Substitutions in a nanobody directed at bacterial TrkA

The nanobody covers a mostly helical surface of the Trk system potassium uptake protein TrkA, where nonpolar side chains lie among amides and charged groups. All structures here are predictions, and every change in binding is a computer model's assessment of them, not a measurement.

Target sequence: MRIVIVGCGRVGAKLAADFADEGHQVSVVDLRQTAFRRLPQGFRGQLVLGTGIDEDVLRNAGIQEADVFIAVTDNDNTNIMAAQIAQVIYQVPKVILRIYDPERAEIYRDLGLTVICPTRTVSEMIEEAVRNHVASGESR

Starting nanobody: QVQLQESGGGLVQPGGSLRLSCAASGSISSFDILGWYRQPPGKQREWVATILKSGSTYYADSVKGRFAISRDNAKNTVYLQMNDLKPEDTAVYYCNAFSESSDSWGQGTQVTVSS

Backbone model:
Amino acid sequence: MRIVIVGCGRVGAKLAADFADEGHQVSVVDLRQTAFRRLPQGFRGQLVLGTGIDEDVLRNAGIQEADVFIAVTDNDNTNIMAAQIAQVIYQVPKVILRIYDPERAEIYRDLGLTVICPTRTVSEMIEEAVRNHVASGESR
Amino acid sequence: QVQLQESGGGLVQPGGSLRLSCAASGSISSFDILGWYRQPPGKQREWVATILKSGSTYYADSVKGRFAISRDNAKNTVYLQMNDLKPEDTAVYYCNAFSESSDSWGQGTQVTVSS
Repeated sequence: MRIVIVGCGRVGAKLAADFADEGHQVSVVDLRQTAFRRLPQGFRGQLVLGTGIDEDVLRNAGIQEADVFIAVTDNDNTNIMAAQIAQVIYQVPKVILRIYDPERAEIYRDLGLTVICPTRTVSEMIEEAVRNHVASGESR
Repeated sequence: QVQLQESGGGLVQPGGSLRLSCAASGSISSFDILGWYRQPPGKQREWVATILKSGSTYYADSVKGRFAISRDNAKNTVYLQMNDLKPEDTAVYYCNAFSESSDSWGQGTQVTVSS
């Protein structure tokens, strides 16, 4: 698959490395040249310097042929804007974004974007771990 | 912190037309994405139409050819012209103005299409 990733922070770099190792064609976009240092030596994907909300940057990253678009910067508004560009303008088949704000995550999930909300996901995982302890009978 | 207020909703018969307006409290020319969304009764909010800063327009398949989004930067207003209305177009309609620094939603205006 052709995968475009916006944001080369800890999550973006890990996704880029993992998908490149699986044989996917990966492009990684970040505002800062120094962010690409998180990628392992021998990373075989494309690095694109620029903002994920600039159409020229996204075209250089290969968005026109992308099968998957991922926005995982630290800024919810940047991720939402980049995802909307990918979905509405370029009609990328799979658009995935991170949104930290749970209320906004729900709005954009309802609009048909695949939203990962770490706040909601982590809290649900912790609640389930607590409930599994209760269900094991140790707290009876 | 631009505030948005929709107007122009109402009751209309199938096949009729309405023009929705979204008045902004400030300049809309700086927003990258302006759009209309709707929430049908008992359903999730869905995308309807988008107009970019460049003037390019995009539409959901369900409204393509019947609806037209436009803007008037001098009046700081976004419009949705709705033609050939159908009962399934019944919804609360919201406008949204989006940039990297701002995500503003209106309060909504009700559109009801019923015989």

Numbering is sequential along each chain. Initially, the binder's CDR1 meets target Met81 and Gln84, and CDR2 meets target Val88 and Ile89. CDR3 spans a patch that includes target Ile53, Asn77, Ile80 and Arg104, while the framework extends the footprint to target Ile107 and Leu111. Each variant is made from and compared with the baseline, the best design up to that point.

(1) I33W, in CDR1, outperforms the starting design in silico by a wide margin and becomes the baseline. Isoleucine rests against target Gln84, whereas tryptophan also reaches Val88 on the same helix. Binder Tyr58 gives up its contact with that valine, and binder Ser99 gains a backbone hydrogen bond to target Asn77. In this background, the broad indole may help seat the nanobody.

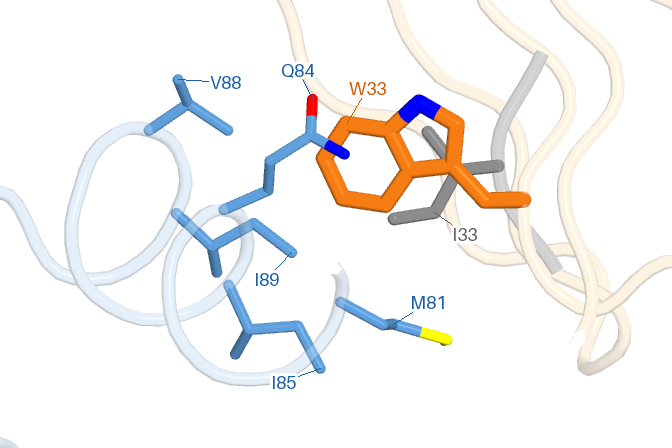
I33W is shown with the old side chain in gray, the new one in orange, and target Met81, Gln84, Ile85, Val88 and Ile89 in blue. Only one of the repeated predictions is pictured each time, with dashes for its possible hydrogen bonds; the text goes by what most predictions agree on, which may be fewer bonds.

(2) W33L underperforms the baseline in silico. Leucine keeps the contact with target Gln84 but not Val88, and the backbone bond from binder Ser99 disappears. New packing between binder Leu52 and target Ile89 apparently does not compensate.

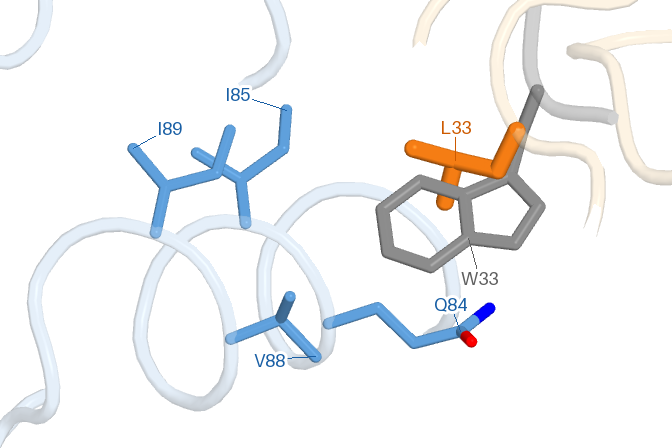
W33L is shown beside target Gln84, Ile85, Val88 and Ile89.

(3) With W33S, the design underperforms severely in silico. Serine only grazes target Met81, losing the packing against target Gln84 and Val88, and the bond from binder Ser99 is again absent. A small polar side chain probably leaves too much of this helix uncovered. Trp33 stays in the binder.

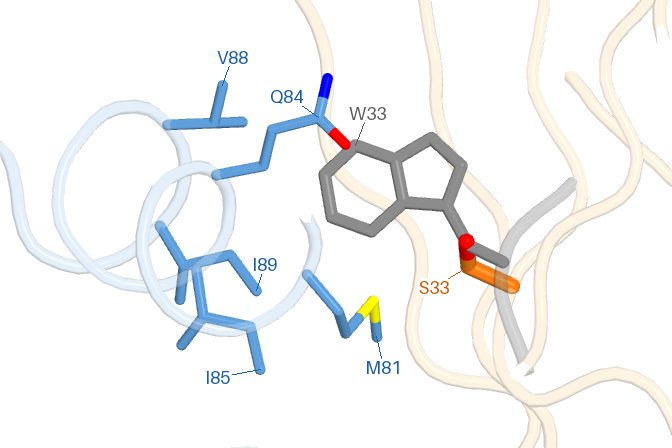
W33S is shown with target Met81, Gln84, Ile85, Val88 and Ile89.

(4) The CDR3 substitution D103I outperforms the baseline in silico and is carried forward. Aspartate forms a salt bridge with target Arg104 and a hydrogen bond with target Tyr108; isoleucine instead lies against target Asn77 and Ile80. Binder Leu52 gains contact with target Ile89, while binder Phe98 loses its packing, and Ser99 its backbone bond, with target Asn77. A well-fitting nonpolar group may be worth more here than polar bonds that require a charge to shed water.

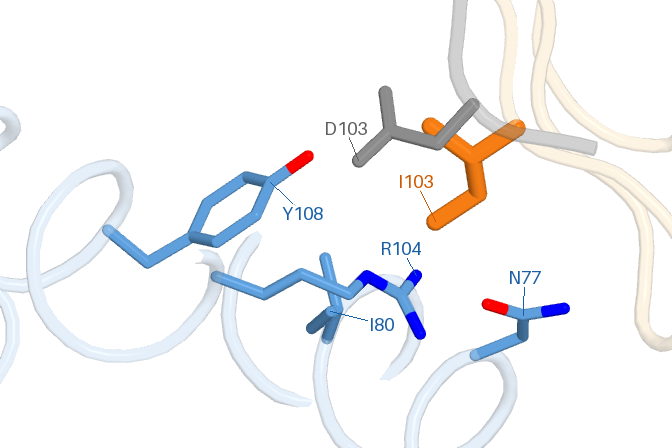
D103I is shown among target Asn77, Ile80, Arg104 and Tyr108.

(5) S99K, also in CDR3, greatly underperforms in silico. Serine makes only glancing contact with target Asn77 and Met81, and the lysine variant cannot be placed reliably on the target. A long, charged side chain may be hard to accommodate here, although no dependable contacts confirm this.

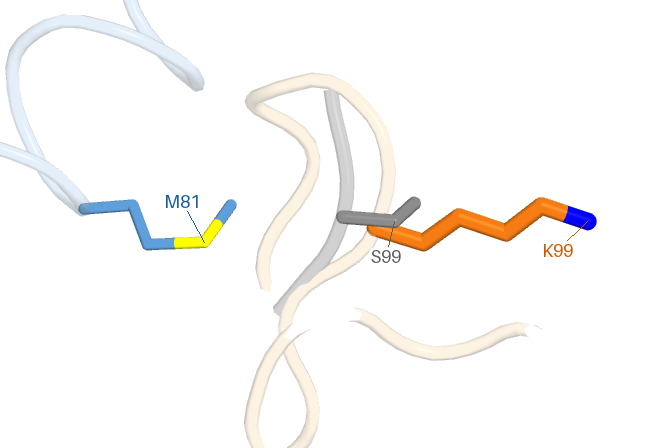
S99K is overlaid on the earlier design's pose, beside target Met81.

(6) I103L underperforms the baseline in silico by a large margin. The CDR3 isoleucine sits against target Asn77 and Ile80, but leucine yields no trustworthy binding arrangement. Because the two are isomers, the result suggests that shape, perhaps branching close to the backbone, matters beyond hydrophobicity.

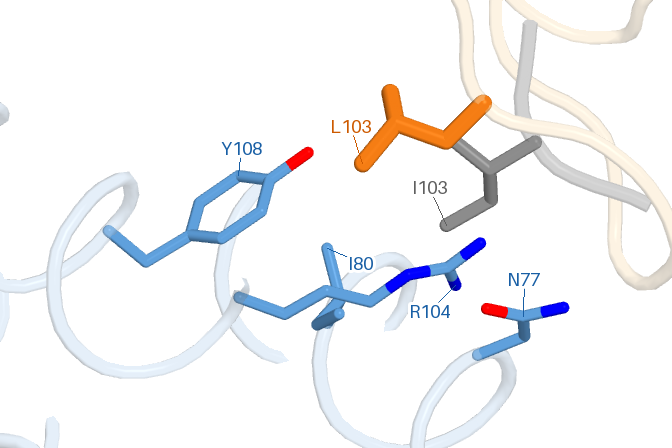
I103L is shown with target Asn77, Ile80, Arg104 and Tyr108.

(7) In CDR2, Y58L strongly underperforms in silico. Tyrosine hydrogen-bonds to target Glu55 and packs against both it and target Ile89, whereas the variant's placement is uncertain. Leucine has neither the hydroxyl nor the flat ring, a combination that probably suits this partly charged, partly nonpolar patch.

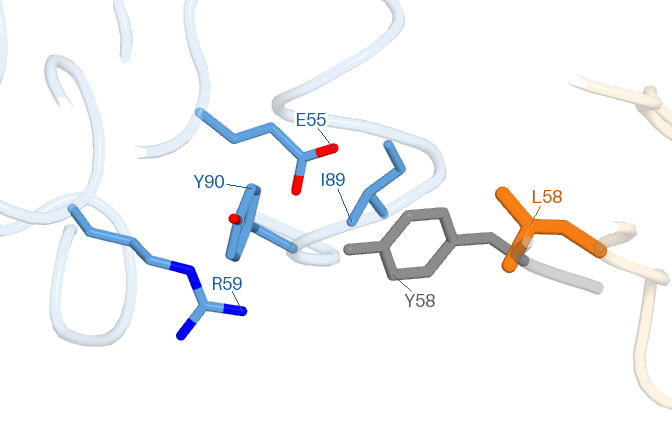
Y58L is shown near target Glu55, Arg59, Ile89 and Tyr90.

(8) The E100G variant underperforms heavily in silico. This CDR3 glutamate leans on target Ile53 and makes backbone hydrogen bonds to target Asn75 and Asn77. With glycine, no reliable complex emerges. Removing the side chain eliminates its packing and may also loosen the loop that presents those bonds.

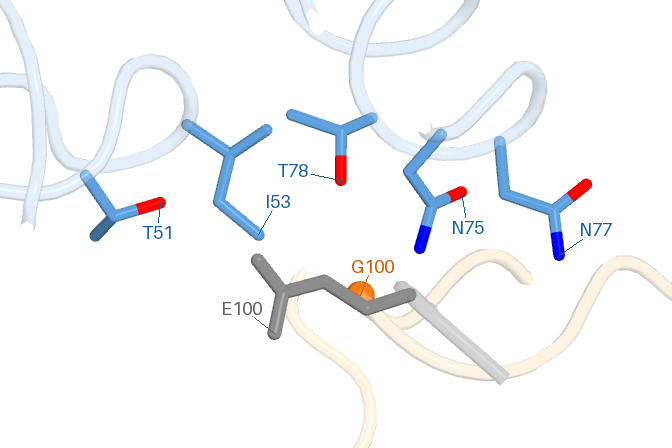
E100G is shown with target Thr51, Ile53, Asn75, Asn77 and Thr78.

(9) F98P, in CDR3, underperforms by a wide margin in silico. Phenylalanine covers target Ile80 and Met81. The variant docks differently, with proline making packing contact and a backbone hydrogen bond with target Asn77. Proline's constrained backbone may reshape the loop and draw it off the nonpolar patch.

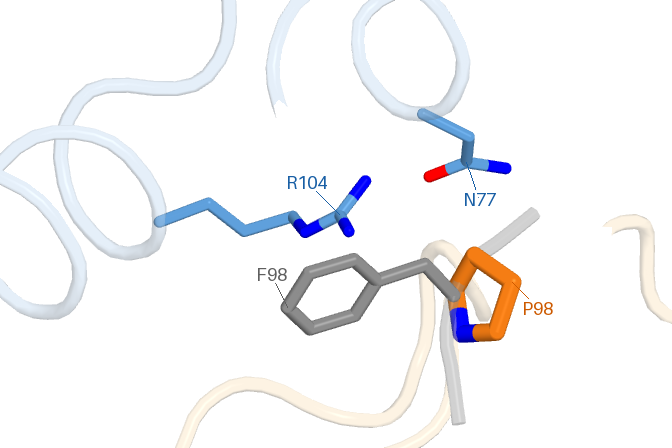
F98P is shown with target Asn77 and Arg104, with the old binder overlaid on the new pose.

(10) S102A roughly matches the baseline in silico and is not adopted. Both serine and alanine merely brush target Asn77, so the hydroxyl at this CDR3 position appears to contribute little.

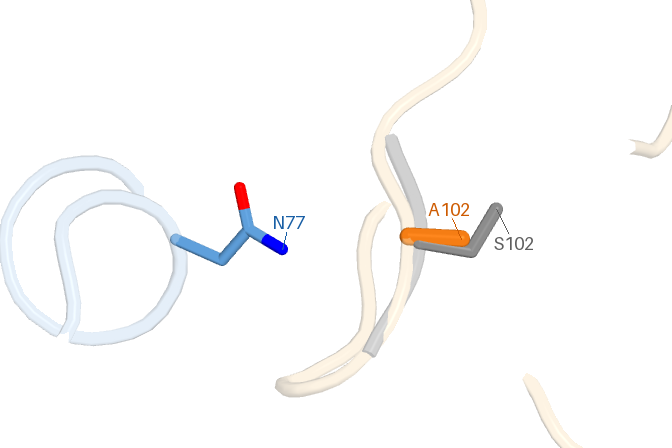
S102A is shown beside target Asn77.

(11) W33I, which restores the original CDR1 residue, performs about level with the baseline in silico. Tryptophan now contacts target Met81, Gln84 and Ile85. Isoleucine keeps the two nonpolar partners, and binder Glu100 gains packing against target Met81. The contrast with variant 1 suggests that tryptophan's advantage depends on the surrounding design, which now includes D103I. The baseline retains Trp33.

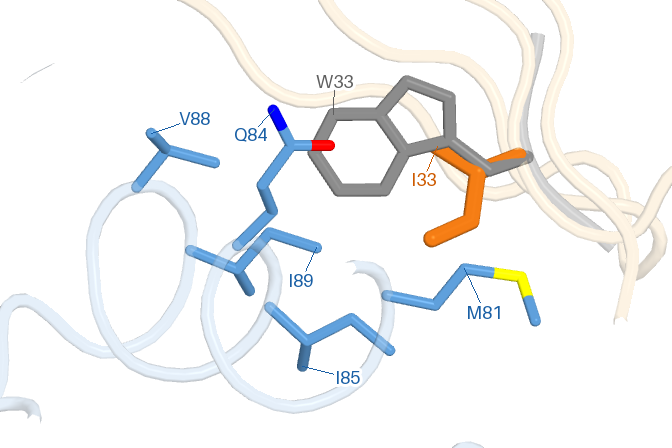
W33I is shown with target Met81, Gln84, Ile85, Val88 and Ile89.

(12) F98I outperforms in silico and becomes the new baseline. Isoleucine preserves the contact with target Met81 and exchanges target Ile80 for Asn77. Binder Ser99 regains its backbone bond to that asparagine, and binder Ile103 leaves target Ile80 while gaining target Arg104 and Tyr108. Packing is lost between binder Leu52 and target Ile89, and between binder Glu100 and target Ile53. The smaller, still nonpolar side chain plausibly lets CDR3 settle more favorably overall.

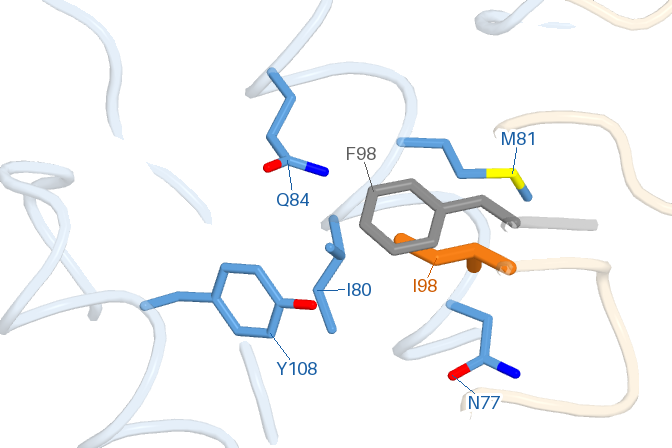
F98I is shown among target Asn77, Ile80, Met81, Gln84 and Tyr108.

(13) The CDR2 substitution L52I underperforms in silico, so leucine is kept. Both side chains rest against target Glu55, and the contacts do not explain the difference.

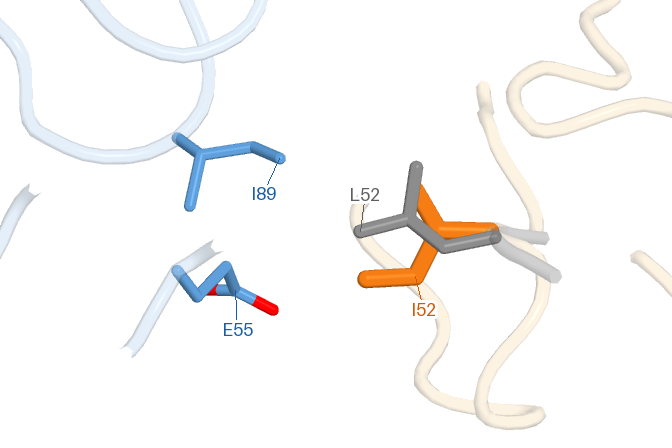
L52I is shown near target Glu55 and Ile89.

(14) S102A, now made in the baseline carrying F98I, is essentially neutral in silico and is not retained. Serine's marginal contact with target Asn77 becomes a backbone hydrogen bond with alanine, showing that an added bond need not improve predicted binding.

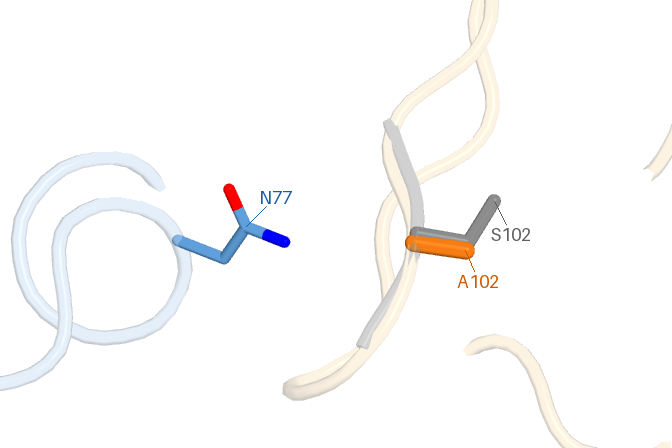
S102A is shown next to target Asn77.

(15) S102R performs on a par with the baseline in silico, which remains unchanged. Arginine likewise turns the light touch on target Asn77 into a backbone hydrogen bond, while binder Trp105 loses contact with target Ile107. Similar outcomes for such different residues suggest that the side chain here has little role at the interface.

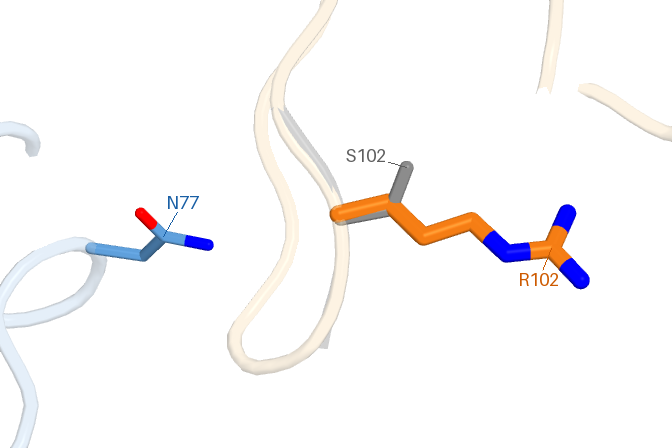
S102R is shown beside target Asn77.

The best design overall is variant 12, I33W/F98I/D103I, which far outperforms the starting nanobody in silico and has a confidently predicted interface.

Final sequence: QVQLQESGGGLVQPGGSLRLSCAASGSISSFDWLGWYRQPPGKQREWVATILKSGSTYYADSVKGRFAISRDNAKNTVYLQMNDLKPEDTAVYYCNAISESSISWGQGTQVTVSS

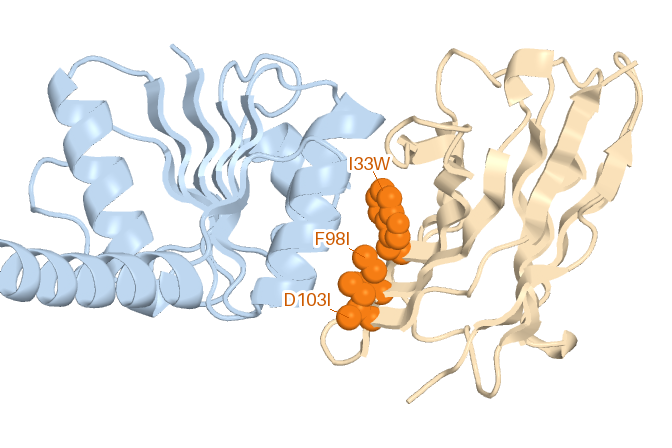
The whole final complex is shown with the target in pale blue, the binder in pale orange, and the side chains changed by I33W/F98I/D103I as orange spheres.

Against this surface, the predictions favor a CDR3 that combines compact nonpolar side chains with backbone hydrogen bonds. Binder Ile98 meets target Asn77 and Met81, binder Ile103 meets target Asn77, Arg104 and Tyr108, and binder Ser99 and Glu100 make the backbone bonds around target Asn75 and Asn77. In CDR1, they favor a substantial hydrophobic residue at position 33, over target Met81 and Ile85: tryptophan, or comparably isoleucine once D103I is present. In CDR2, they favor binder Leu52 and Tyr58 against target Glu55, with the tyrosine supplying both packing and a hydrogen bond. The binder's framework residues Tyr37, Arg45, Trp47 and Trp105 cover a region including target Gln84, Val88 and Leu111, although their preferences are untested.

Predicted binding suffers with serine or leucine at binder position 33, proline at 98, lysine at 99, glycine at 100 or leucine at 58, whereas position 102 tolerates both alanine and arginine. The predictions also argue against treating leucine and isoleucine as interchangeable, since they favor leucine at binder position 52 and, strongly, isoleucine at 103.